# Fitting a nanobody to a Nocardia carboxymuconolactone decarboxylase

The target is a carboxymuconolactone decarboxylase from Nocardia, possibly a single domain of it: MEARFKLFGNTVTTSFVKRLTMASKVVDESTLPEATYELVKIRASQINGCGYCTDMHTKDAAHAGESTVRINLVAAWREATVFTEPERAALALTEEATRLADGGHVSESTWEQIRKHYDDDQIGALLAAIAMINAWNRLNAIARTPAGDYVPGQWA

The starting binder is a nanobody of 122 residues: QVQLQESGGGLVQAGGSLRLSCAASGNVRRPKVMGWYRQAPGKERELVAGILSDGSTNYADSVKGRFTISRDNAKNTVYLQMNSLKPEDTAVYYCAVNFGYYYWLTEDNLYWGQGTQVTVSS

In silico complex, binder last:
Amino acid sequence: MEARFKLFGNTVTTSFVKRLTMASKVVDESTLPEATYELVKIRASQINGCGYCTDMHTKDAAHAGESTVRINLVAAWREATVFTEPERAALALTEEATRLADGGHVSESTWEQIRKHYDDDQIGALLAAIAMINAWNRLNAIARTPAGDYVPGQWA
Amino acid sequence: QVQLQESGGGLVQAGGSLRLSCAASGNVRRPKVMGWYRQAPGKERELVAGILSDGSTNYADSVKGRFTISRDNAKNTVYLQMNSLKPEDTAVYYCAVNFGYYYWLTEDNLYWGQGTQVTVSS
């Protein structure tokens, strides 16, 4: 299976993805917990059906020490007992903000839980994280980038 | 601000050894990937060795068996032990780290040190 469009083989998309990657450094330098950032990336990728992003972020989470049970239960987090209240708030926000066209806006109850668990800078990082992963999901889903062959630490 | 502080370069005769080190600071997270690139005059920068936070390593074919990369996660420091040095190893060596991803993307995705000169005389 081959992608229908080469994101790194076109001047416009290459320039765009370089800038998008640079923007992600704001989350990397933030106090948002790394495990939470990985959960956000996995959940958005699942909702958007991005195979490449799901492949990458589940493998990266596992490589960072995330448990199989937590990774496998992200899609069913509401019924799972393995996520903290801050993590559940971040997952709720991610779902509502990824499904804007389908489910309307972010609910007040989700926002209240976000405000309860995260300071302003962490909230800024969550907003950036959600926006950026959704952009990556769209790029790879449109391009039909193949999933399954990602290896953490590859020379790429 | 992320800061990378390199040390250990210098002049050495062929067959000799050097040990490079690089400490990463200014980020609350452990680097996912740490490694070394090198650039000889008039040549493209190339990846020499990399090490993941779990200790997994990769090496360029040209240095495999001669160079050993290691890291101290408590100090966020990466080391490159360079043995059996050859004149072809002469280059500026750059420390590089990635906090967000487990891969070796373009220069834009990495944080870079300022480089340390390694010169191997025949």

The site spans several target helices and the C-terminal tail. Binder CDR1 meets target D28 and E34, CDR2 lies against target H63 and the tail, and CDR3 touches both helices and tail. Numbering runs sequentially along each chain, without an antibody scheme.

All structures and binding effects here are computed, not measured, and may be mistaken. Each round makes one replacement in the reference, the best binder so far.

## CDR3 against the target's helices

Round 1 makes Y102Q, and the modelled interaction stays about as strong. The tyrosine rests against target D60, H63, A64 and P152, with a backbone hydrogen bond to G153. Glutamine bonds to target S24 instead, and the pose shifts. Binder V33 and Y37 reach target W155 while W104 leaves it, so gains and losses may cancel.

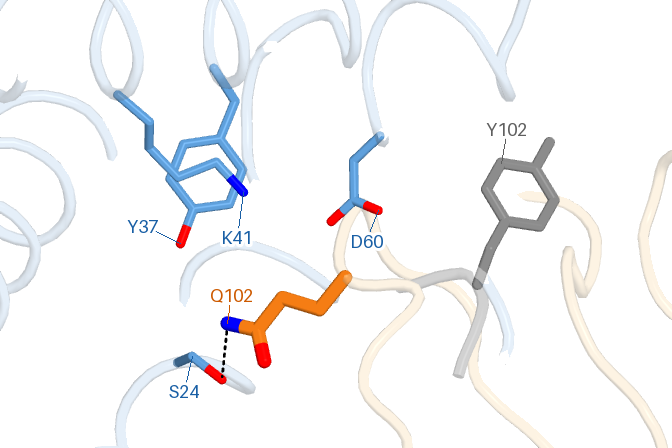
Y102Q with the old binder overlaid on the new pose, showing the old side chain in gray, the new in orange, and target S24, Y37, K41 and D60 in blue. These views use one predicted model apiece and draw its polar contacts as dashes; some don't hold up in repeat predictions, and the text doesn't count them.

In round 2, Y102R outperforms the starting binder in silico and becomes the reference. Arginine lies against target M56, while binder Y101 takes over the surface at target D60, H63 and P152. The benefit plausibly comes from this rearrangement, which adds a methionine contact and keeps an aromatic ring on the old patch.

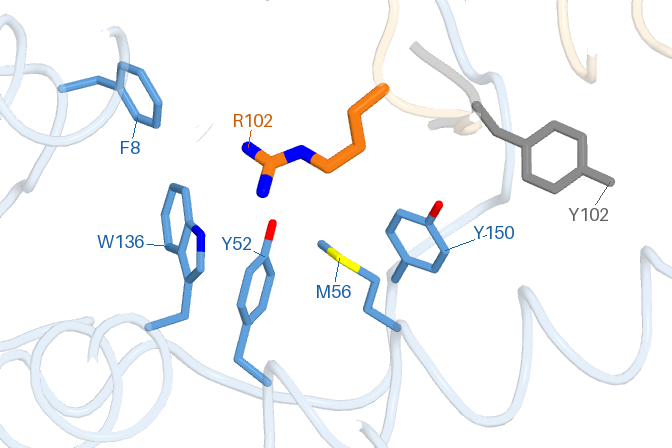
Y102R with the old binder overlaid on the new pose, beside target F8, Y52, M56, W136 and Y150.

Round 3 introduces D108Y, with no clear change in the modelled interaction. Aspartate touches target M22, and the larger tyrosine extends this to K18 and T21, keeping the backbone hydrogen bond to K25. Binder T106 loses contact with target K18, which may offset the gain. D108 stays.

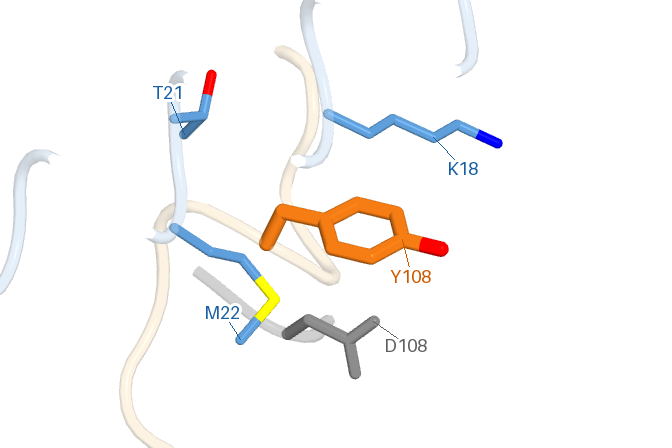
D108Y beside target K18, T21 and M22.

With G100Q in round 4, the modelled interaction gets stronger, and the replacement is carried forward. Glycine makes no steady contact, whereas glutamine lies against target D28 and hydrogen-bonds to both D28 and K41. Its amide can donate to an acid and accept from a lysine, which probably suits this pair. Binder Y103 also reaches target T21, and L105 settles against target W155 and A156.

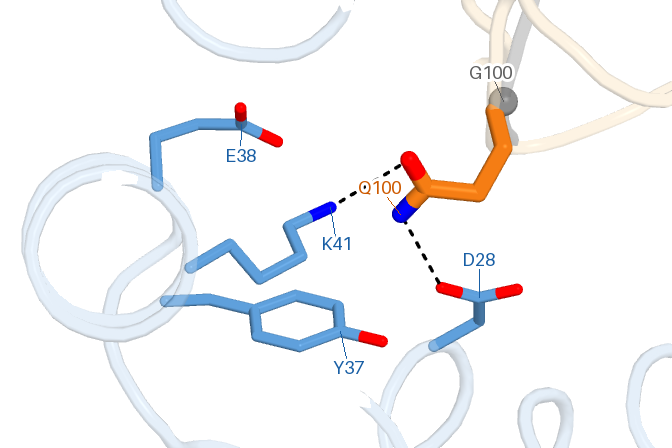
G100Q beside target D28, Y37, E38 and K41.

Round 5 tests F99R, which underperforms the reference by a wide margin in silico and is discarded. Both side chains touch target D28, and arginine adds a hydrogen bond to its backbone. However, binder N27 loses its own bond to that backbone, and binder N109 loses its bond to target M22. The phenyl ring may support neighbouring contacts in a way a flexible, charged chain cannot.

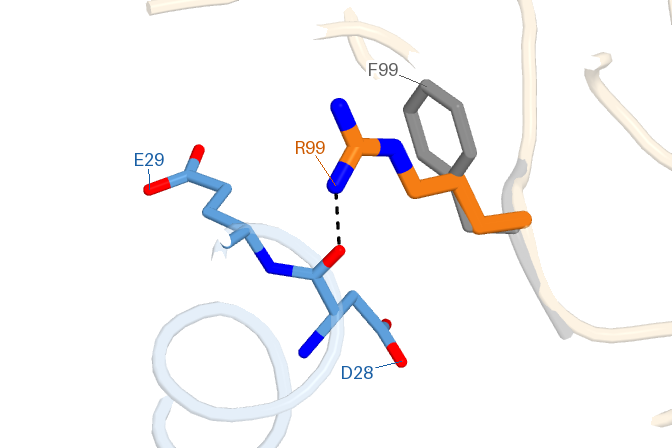
F99R beside target D28 and E29.

R102I, in round 6, performs on a par with the reference in silico, so arginine remains. Isoleucine keeps the contact with target M56. Because it has no charge, the result suggests that nonpolar contact with the methionine, which arginine can supply through its carbon chain, matters more than the charged tip.

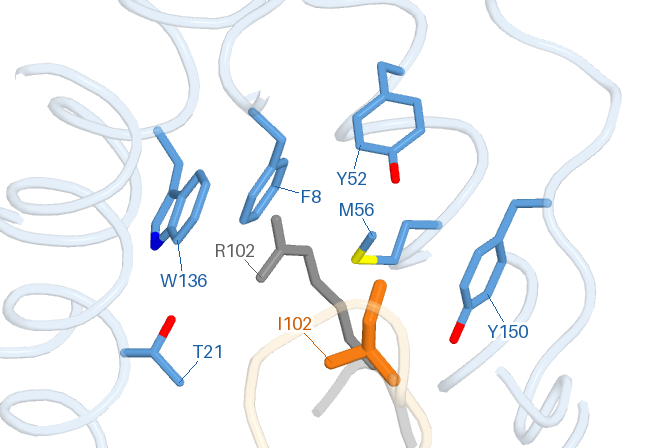
R102I beside target F8, T21, Y52, M56, W136 and Y150.

## CDR3 near the target's tail

In round 7, L105Y leaves the modelled interaction essentially unchanged and is not kept. Leucine sits against target W155 and A156, while tyrosine only grazes Q154. New contacts elsewhere, including binder Y103 against target F8, may compensate.

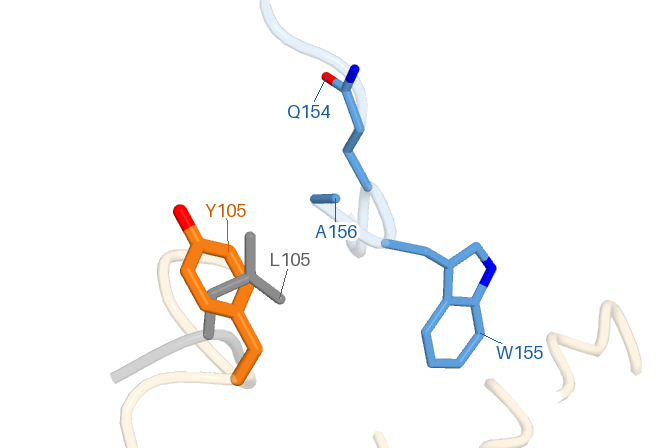
L105Y beside target Q154, W155 and A156.

Round 8 tries L105F and again finds no clear difference in silico. Phenylalanine also gives up the leucine's contacts, merely brushing target T21. Neither ring takes leucine's place and neither carries a clear penalty, so this contact with the tail appears dispensable. L105 remains.

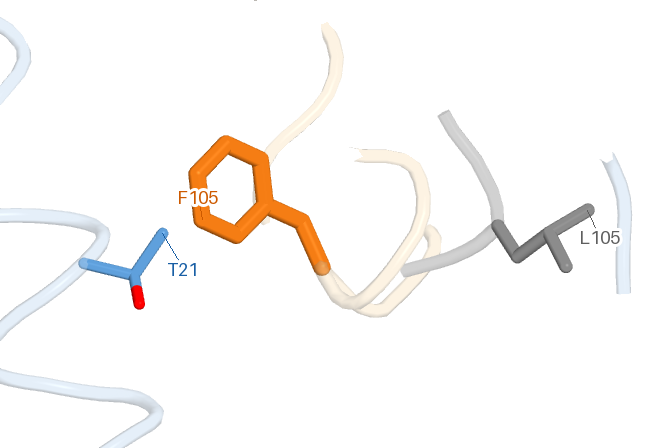
L105F with the old binder overlaid on the new pose, beside target T21.

## CDR3 along the stretch from target K18 to E29

The modelled interaction gets weaker with F99L in round 9, and phenylalanine is retained. Leucine still touches target D28, but the hydrogen bonds from binder N27 to target D28 and from binder Q100 to target K41 disappear. Taken with F99R, this suggests that the ring's size and flat shape help organize the region, and that a nonpolar side chain alone is not enough.

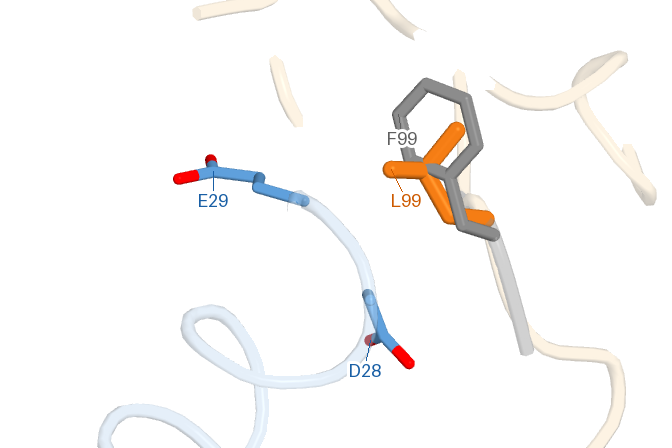
F99L beside target D28 and E29.

Round 10 makes Q100W, which falls far below the reference in silico and is dropped. Tryptophan contacts target T21 and M56 and hydrogen-bonds to D60, but abandons glutamine's bonds to D28 and K41. Binder N27 also loses its bond to target D28. The indole cannot reproduce an amide's paired donor and acceptor, and its new contacts seem a poor substitute.

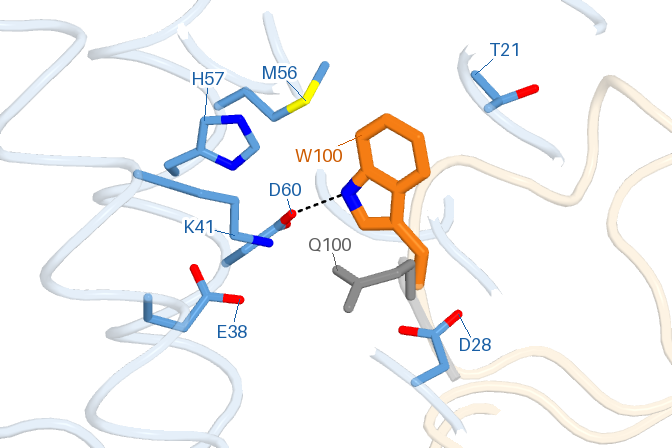
Q100W beside target T21, D28, E38, K41, M56, H57 and D60.

D108S, in round 11, leaves the modelled interaction about level and is not adopted. In the present reference, aspartate only skims target K18, M22 and K25, and serine makes contact with K18. With both serine and tyrosine tolerated, the position appears to demand neither a charge nor a particular size.

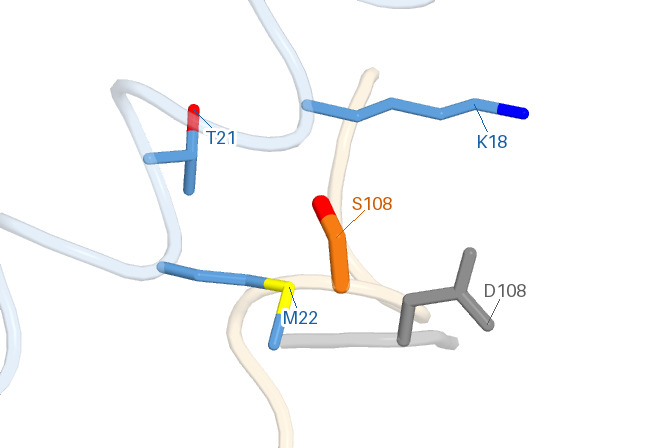
D108S beside target K18, T21 and M22.

## Contacts across the CDR loops

Round 12 places D54Q in CDR2, and the variant matches the reference in silico. Aspartate touches and hydrogen-bonds to target H63. The longer glutamine does the same and also bonds to the histidine's backbone, without evident benefit. Either polar group seems adequate, and D54 stays.

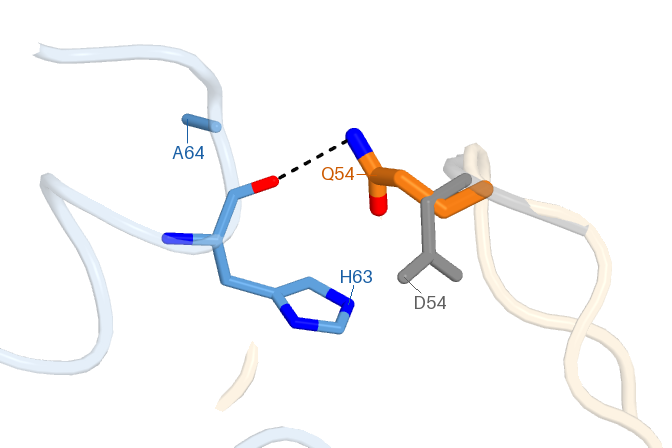
D54Q beside target H63 and A64.

In round 13, the CDR3 replacement Y101N weakens the modelled interaction and is rejected. Tyrosine covers target D60, H63 and P152. Asparagine keeps the P152 contact, hydrogen-bonds to H63 and gains a backbone bond to G153, but no longer lies against D60 or H63. Binder Q100 also loses its bond to target K41. A broad ring probably serves this patch better than a small amide and may steady its neighbour.

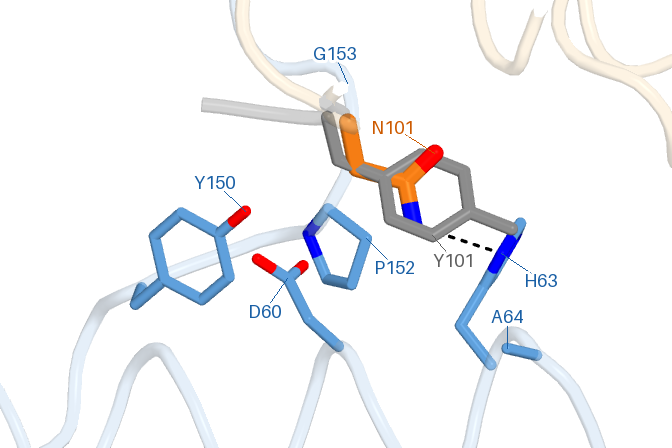
Y101N beside target D60, H63, A64, Y150, P152 and G153.

Round 14 brings K32T to CDR1, and the variant underperforms in silico, so lysine is kept. K32 forms a salt bridge with target E34, which the short, neutral threonine hardly reaches. Loss of that charge pair is the likely cause, despite new contacts from binder V28 to target T31 and binder V33 to target W155.

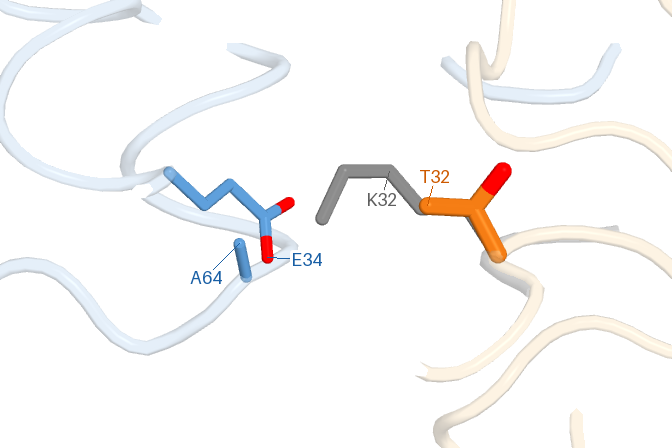
K32T beside target E34 and A64.

With Y103N in CDR3, round 15 produces no appreciable change in the modelled interaction, and the reference stands. Tyrosine touches target T21 and hydrogen-bonds to S24, whereas asparagine lies against target Q154. Binder Y101 gains contacts with target A64 and G153, which may balance the exchange.

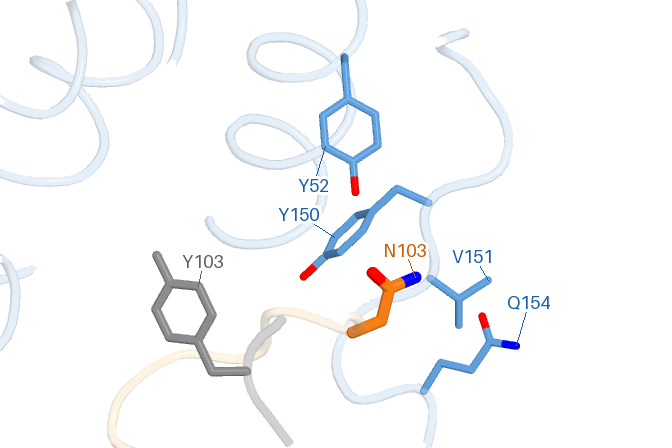
Y103N with the old binder overlaid on the new pose, beside target Y52, Y150, V151 and Q154.

## The assembled interface

The best design carries Y102R and G100Q. It far outperforms the starting nanobody in silico, although confidence in its predicted interface is only moderate.

Its sequence is: QVQLQESGGGLVQAGGSLRLSCAASGNVRRPKVMGWYRQAPGKERELVAGILSDGSTNYADSVKGRFTISRDNAKNTVYLQMNSLKPEDTAVYYCAVNFQYRYWLTEDNLYWGQGTQVTVSS

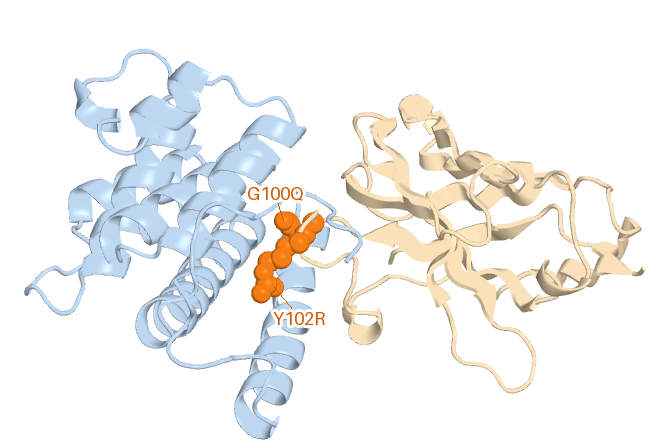
The whole final complex, with the target in pale blue, the binder in pale orange and the side chains that differ from the start as orange spheres.

The predictions favor an interface built around binder positions 99 to 102. Position 99 prefers phenylalanine beside target D28, and position 100 a glutamine that links target D28 and K41. Position 101 prefers an aromatic ring over target D60, H63 and P152. Position 102 does best with a side chain that contacts target M56, whether arginine or isoleucine. In CDR1, lysine at 32 is favored for its salt bridge with target E34.

Binder positions 54, 103, 105 and 108 tolerate the replacements tried, with no clear predicted gain. The changes to avoid are leucine or arginine at 99, tryptophan at 100, asparagine at 101 and threonine at 32. The hydrogen bond from binder N27 to the target D28 backbone also looks worth protecting, since every variant that loses it has a weaker modelled interaction.